Engineer: The target is methylated-DNA--[protein]-cysteine S-methyltransferase from Actinomycetospora succinea.

Target sequence: MTTSTTHPTVLGPLSLSATEHGISFCAFEDTPRKTWKQVKAVRPTGDSEVASLWLSRACQELDAYFAGALAEFTVQVDLRSVPEFDRRVLAALQEVPAGRTTTYGELAVRAGAGPQGARRVGGVMARNPVLVLVACHRVLGASGDLTGYAGGLERKRALLDLERETAADLPAAS

Starting minibinder: MKLEEIKKLVEDFYKENPMAKVFLGDMIDKQIKRVEKYGTGNEKARGRLKRGLDVLFKDDPEYKKRLEELMQ

Modelled complex:
């Protein structure tokens, strides 16, 4: 029973892992291994069949997402391995829909770190174990600059562009 | 595009592939509803539906072929 896989995308292959609680790891394979080794040390403790179903759902939703047919993921993520502050920040981030963005400062306020917590939130974004599904690419600098992304700035721009197009309303033909 | 025949094709696919409905059914339903709302001539709604169905039928060439016939 497989609890990890590599899934191809137009932006390069993603490495994914799951537990019975959801996707616990998702990163582009050319991401330095240091950033994902820490998270992969979390071993599944439950039903591996359930974990395999989360993995299968994630891969199918990623196909739909990159095809521009899916705006919001429904697959569950497992963030039990991250510190409590990181979890609060990532939970607040999940409220930012595709096609929208937030800033490090705004996210810091929502996570209870106050407006001075933007640098701390930047650290949380750098440590995000579940790229794409937990949308740290939607977090921008105060002036709208991309600043950083664990998958690289070209991928951050591509994800934002994709989400803007997918989320666009199509009321009438021009 | 023959939307009612596409809807039947999707329902037939779900009978053979019930997990596909569980994983992607809501996404496909949303795209069908967009085409119903904006019309089968709306290029963006039509394109989104086609892309979703291409994902749904990814591993089934018979369904992909039938889809192409119905989408024209």
């Amino acid at each position: 029973m497989t609890t990890s896989t590599t899934h191809p995308t137009v932006l390069g292959p993603l490495s994914l892992s799951a537990t019975e609680h959801g996707i616990s790891f998702c990163a582009f394979e050319d991401t330095p291994r240091k950033t994902w080794k820490q998270v992969k040390a979390v071993r599944p403790t439950g039903d591996s069949e359930v974990a395999s179903l989360w993995l299968s759902r994630a891969c199918q939703e990623l196909d739909a997402y990159f095809a521009g047919a899916l705006a919001e993921f429904t697959v569950q993520v497992d963030l039990r391995s991250v510190p409590e502050f990181d979890r609060r920040v990532l939970a607040a981030l999940q409220e930012v829909p595709a096609g929208r963005t937030t800033t490090y400062g705004e996210l810091a306020v929502r996570a209870g770190a106050g407006p001075q917590g933007a640098r701390r939130v930047g650290g949380v974004m750098a440590r995000n174990p579940v790229l794409v599904l937990v949308a740290c690419h939607r977090v921008l600098g105060a002036s709208g600059d991309l600043t950083g992304y664990a998958g690289g700035l070209e991928r951050k721009r591509a994800l934002l562009d994709l989400e803007r197009e997918t989320a666009a309303d199509l009321p009438a033909a021009s | 595009m023959k939307l009612e025949e596409i809807k039947k094709l999707v329902e037939d696919f779900y009978k053979e592939n019930p997990m596909a409905k569980v994983f992607l059914g809501d996404m496909i339903d949303k795209q069908i509803k967009r085409v119903e709302k904006y019309g089968t001539g709306n290029e963006k709604a039509r394109g989104r539906l086609k892309r979703g169905l291409d994902v749904l039928f990814k591993d089934d060439p018979e369904y992909k072929k039938r889809l192409e016939e119905l989408m024209q």

Analyst: All structures and outcomes here come from computation, not from measurement.

Engineer: Binder Phe23, in helix 2, rests against target Ser56, Arg57 and Gln60. If Phe23Met were the only difference from the starting baseline, would predicted binding remain the same?

Analyst: No, it would drop sharply. The variant has no reliable placement on the target, perhaps because flexible methionine cannot replace a broad, rigid ring against that helix.

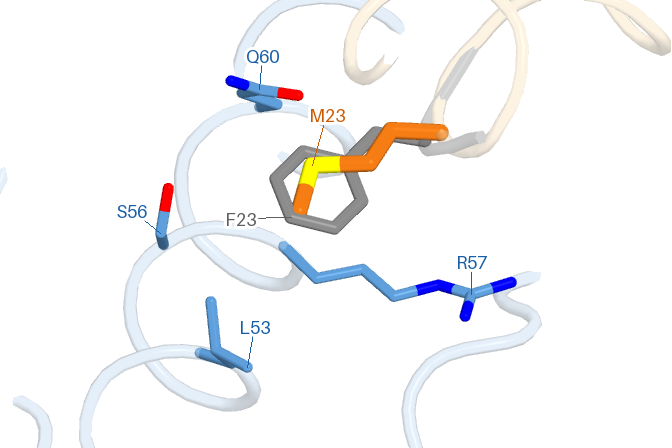
Phe23Met is shown with the old side chain gray, the new one orange, and target Ser56, Arg57 and Gln60 blue. These views use one predicted model apiece and draw its polar contacts as dashes; the text counts only contacts that most of the models share.

Engineer: Binder Tyr38, also in helix 2, touches target Leu170 and Pro171. Is the Tyr38Asn variant predicted to bind more strongly?

Analyst: No, it appears to bind far more weakly, and its position becomes uncertain. Small, polar asparagine is probably a poor partner for these nonpolar loop residues.

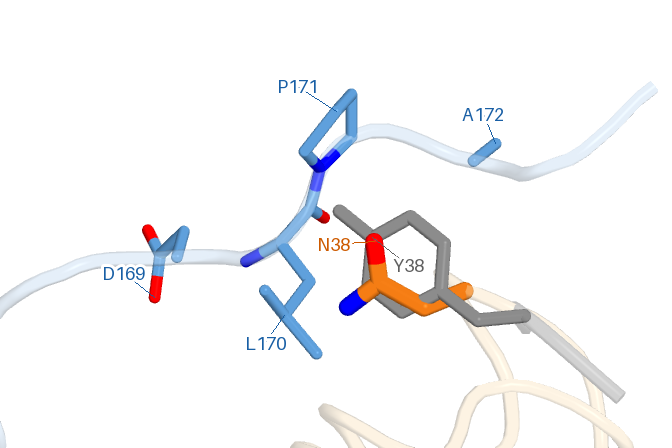
Tyr38Asn is shown beside target Leu170 and Pro171.

Engineer: Binder Arg51, in helix 3, lies against target Ala67 and hydrogen-bonds to its backbone. Does the Arg51Tyr variant hold on as well as before?

Analyst: No, its predicted hold is much weaker, with no convincing bound arrangement. Tyrosine likely cannot reproduce arginine's flexible reach toward the backbone.

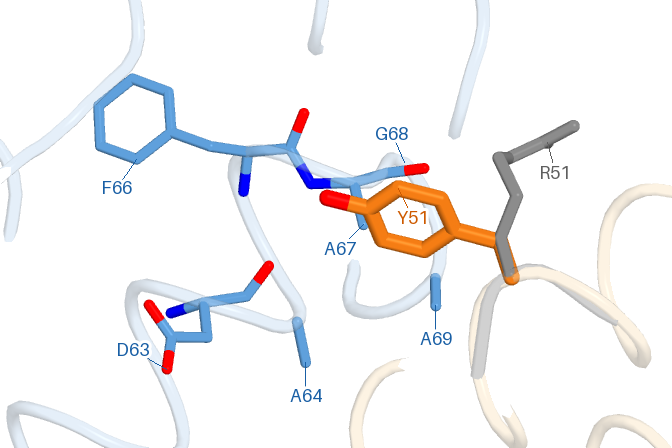
Arg51Tyr is laid onto the earlier design's pose, near target Ala67, Gly68 and Ala69.

Engineer: Binder Arg48, in helix 3, touches target Thr166 and hydrogen-bonds to the backbone of Glu165, Thr166 and Ala168. Which direction does binding move with Arg48Ile?

Analyst: Strongly upward in the prediction, so this becomes the baseline. Ile48 gives up those bonds and rests against target Asp169. Elsewhere, binder Met27 gains contact with target Ala64, binder Arg51 meets target Gly68, and binder Lys58 hydrogen-bonds to target Gln60. A compact side chain may let the wider interface settle better, outweighing the lost bonds.

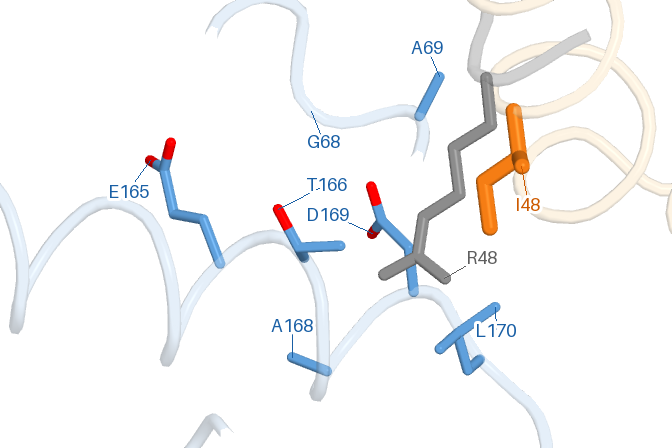
Arg48Ile is shown with target Glu165, Thr166, Ala168 and Asp169.

Engineer: Binder Phe23 still covers target Ser56, Arg57 and Gln60. Evaluate the effect of Phe23Tyr on affinity.

Analyst: Predicted affinity decreases greatly. Tyrosine keeps those contacts, while binder Ile48 gains target Ala69 and binder Val55 loses target Asp63. Accommodating the added hydroxyl may shift the binder, though the contacts hardly explain so large a loss.

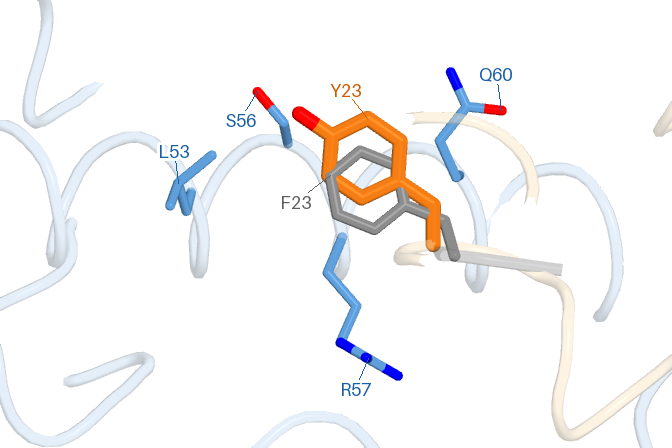
Phe23Tyr is shown against target Ser56, Arg57 and Gln60.

Engineer: Binder Leu24, in helix 2, leans on target Gln60. With Leu24Met as the only change to the baseline, would binding stay the same?

Analyst: No, it is predicted to fall steeply. Methionine still touches Gln60, but binder Lys58 loses its hydrogen bond to that residue, and binder Met27 loses target Ala69. The longer side chain may disturb its neighbours.

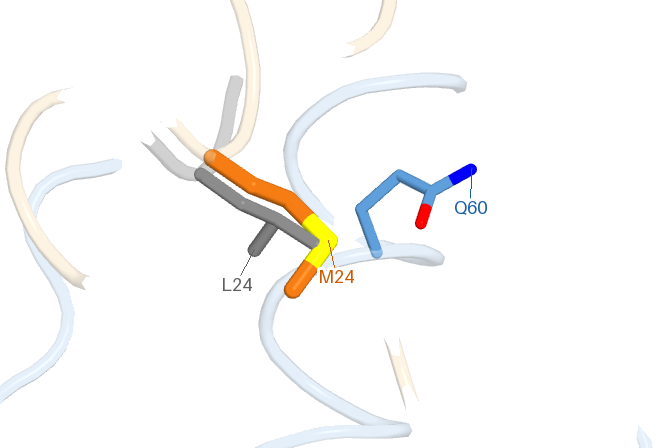
Leu24Met is shown next to target Gln60.

Engineer: At that same contact with target Gln60, is the Leu24Ile variant predicted to bind more strongly?

Analyst: No, it appears much weaker. Isoleucine keeps the contact, and the backbone of binder Phe23 gains a hydrogen bond to target Arg57, but binder Lys58 again loses its bond to Gln60. Leucine's particular shape may help position that glutamine.

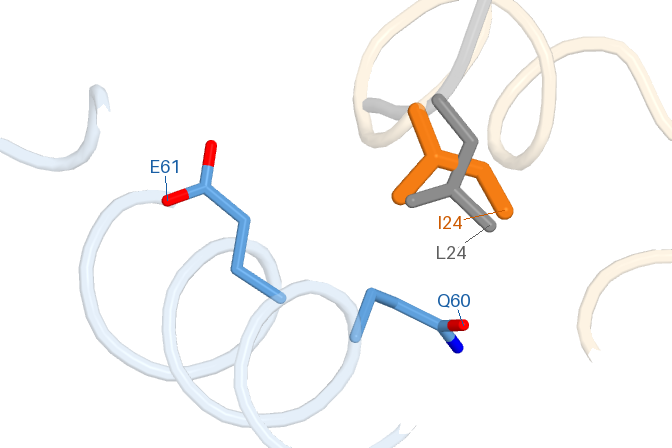
Leu24Ile is shown with target Gln60 and Glu61.

Engineer: Binder Val55, in helix 3, sits against target Asp63 and Ala64. Does the Val55Ile variant still hold on as well?

Analyst: No, it is expected to hold far less well, and no dependable complex emerges. There may be no room for an extra carbon so close to the target helix.

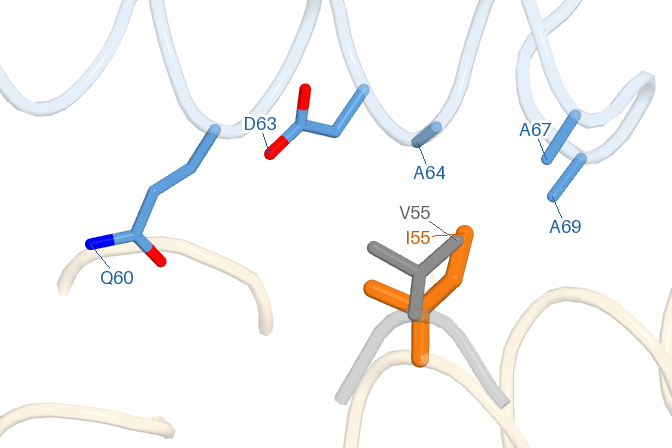
Val55Ile is shown facing target Asp63 and Ala64.

Engineer: Binder Arg51 now touches target Gly68, hydrogen-bonds to the backbone of Ala67 and Gly68, and forms a salt bridge with Asp169. Which way does binding move with Arg51Ala?

Analyst: Far downward, by prediction, leaving the binder's placement unresolved. Alanine has neither the charge nor the hydrogen-bond donors of arginine's side chain. Since bulky tyrosine also fares poorly, that chemistry probably matters more than simply filling space.

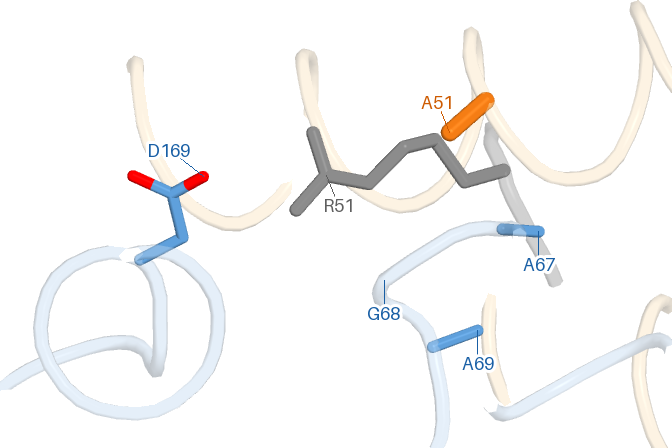
Arg51Ala is shown near target Ala67, Gly68 and Asp169.

Engineer: Binder Lys44, in helix 3, hydrogen-bonds to the backbone of target Ala168. Evaluate the effect of Lys44His on affinity.

Analyst: Computed affinity decreases, though less severely than in the earlier losses. Histidine keeps the bond, so the contacts do not explain the result. Lysine's more dependable positive charge may suit the acidic target residues nearby.

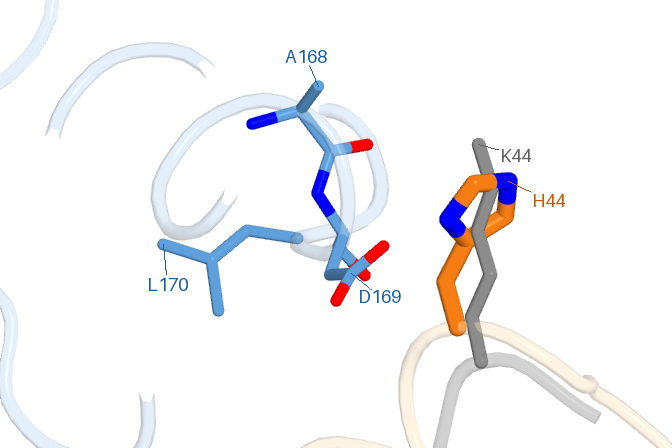
Lys44His is shown beside target Ala168, Asp169 and Leu170.

Engineer: Return to binder Phe23, against target Ser56, Arg57 and Gln60. If Phe23Met were the only difference from the baseline carrying Ile48, would binding remain the same?

Analyst: No, modelled binding would again decrease sharply. This time methionine reaches the same residues, but hydrogen bonds disappear between the backbone of binder Val22 and target Arg57, and between binder Lys58 and target Gln60. The ring may brace the surrounding interface.

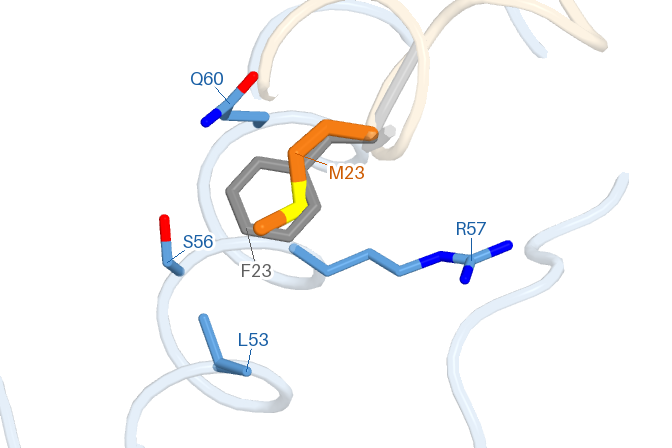
Phe23Met is shown with target Leu53, Ser56, Arg57 and Gln60.

Engineer: Phe23Ile puts a branched side chain in place of that ring on the same target patch. Is this variant predicted to bind more strongly?

Analyst: No, it appears to bind far more weakly and cannot be placed with confidence. Being hydrophobic seems insufficient here without phenylalanine's shape.

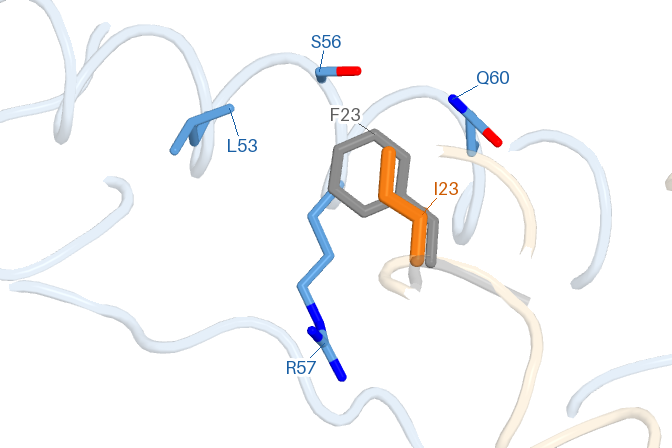
Phe23Ile is shown near target Ser56, Arg57 and Gln60.

Engineer: Binder Gln31, in helix 2, hydrogen-bonds to the backbone of target Ala69. Does the Gln31Asn variant hold on as well as before?

Analyst: Yes, and it is predicted to hold even better, so Gln31Asn joins Arg48Ile in the baseline. Asparagine keeps the bond. Binder Lys44 now touches target Glu165 and hydrogen-bonds to its backbone, while binder Arg51 shifts its packing from target Gly68 to Ala67. The same amide on a shorter side chain may draw the binder into a closer fit.

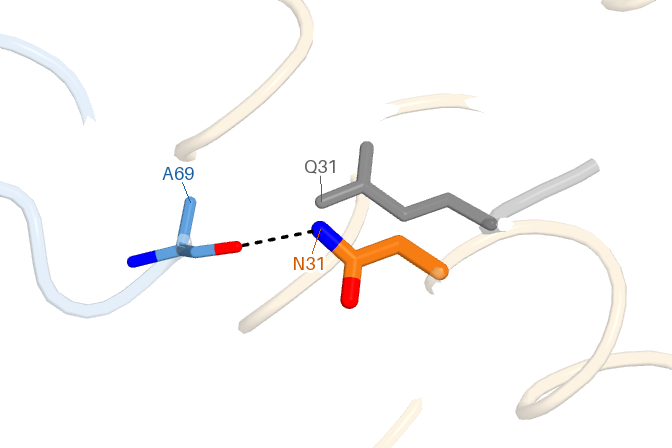
Gln31Asn is shown next to target Ala69.

Engineer: Binder Lys58, in a loop, hydrogen-bonds to target Gln60 and forms a salt bridge with Asp63. Which direction does binding move with Lys58Val?

Analyst: Steeply downward in the prediction. Valine makes no consistent contact with the target, probably because it is too short and lacks the charged amine those partners favor.

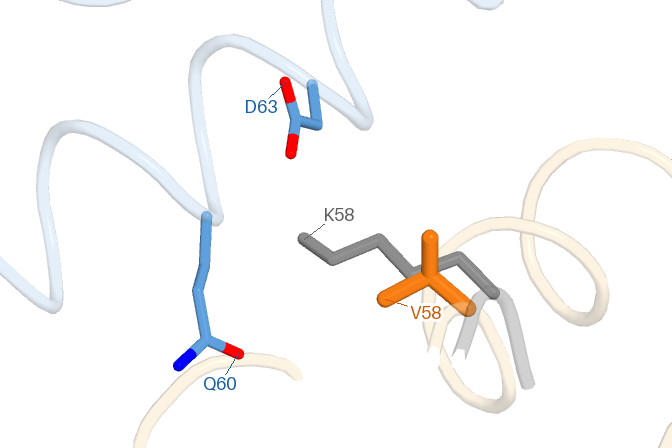
Lys58Val is shown with target Gln60 and Asp63.

Engineer: Binder Val55 still meets target Asp63 and Ala64. Evaluate the effect of Val55Leu on affinity.

Analyst: Predicted affinity decreases greatly. Leucine keeps those contacts, and binder Ile48 gains target Ala69. However, binder Val22 loses its backbone bond to target Arg57, binder Arg51 its packing against target Ala67, and binder Lys58 its salt bridge with target Asp63. As with isoleucine, extra bulk may push the surfaces out of alignment.

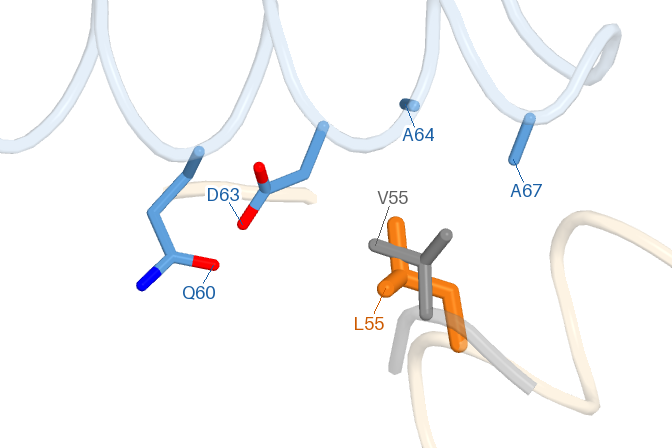
Val55Leu is shown facing target Asp63, Ala64 and Ala67.

Engineer: Which design comes out best overall?

Analyst: The one carrying Arg48Ile and Gln31Asn. It is predicted to bind far better than the starting design, with a confidently modelled interface.

Final sequence: MKLEEIKKLVEDFYKENPMAKVFLGDMIDKNIKRVEKYGTGNEKARGILKRGLDVLFKDDPEYKKRLEELMQ

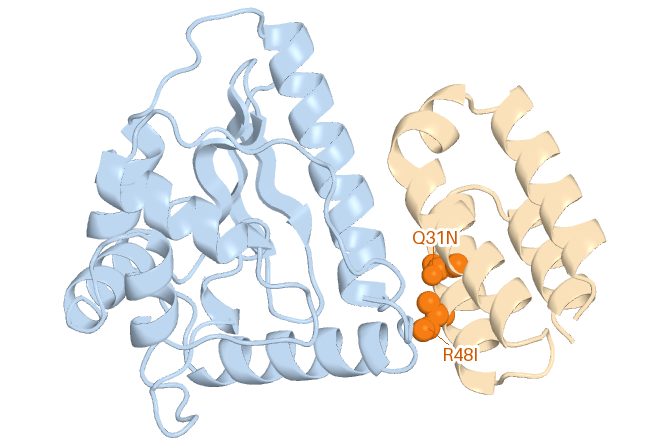
The whole final complex shows the target in pale blue and the binder in pale orange, with binder Ile48 and Asn31 as orange spheres.

Engineer: What does this target want from a binder?

Analyst: Along the target helix from Ser56 to Ala64, the predictions favor closely fitted nonpolar binder side chains: a plain aromatic ring at Phe23, leucine's shape at Leu24 and something as small as valine at Val55. Binder Met27 extends that surface toward target Ala69 and Leu70, though no variant tests it.

Around this patch, they favor long, positively charged binder residues: Lys58 for target Gln60 and Asp63, Arg51 for the backbone of target Ala67, and Lys44 for target Glu165. A short amide, binder Asn31, suits the backbone of target Ala69.

At binder position 48, isoleucine is favored over arginine despite having no steady contact in the final complex, so its benefit may be indirect. Binder Tyr38 also lacks one there, with binder Arg34 touching target Leu170, but replacing it with asparagine is costly in the starting design.

The predictions argue against enlarging Val55, reshaping Phe23 or Leu24, or removing the charges of Lys44, Arg51 and Lys58. Even a conservative mutation can keep its own contacts while disrupting those of its neighbours, so the favored side chain is the one that lets the whole interface fit.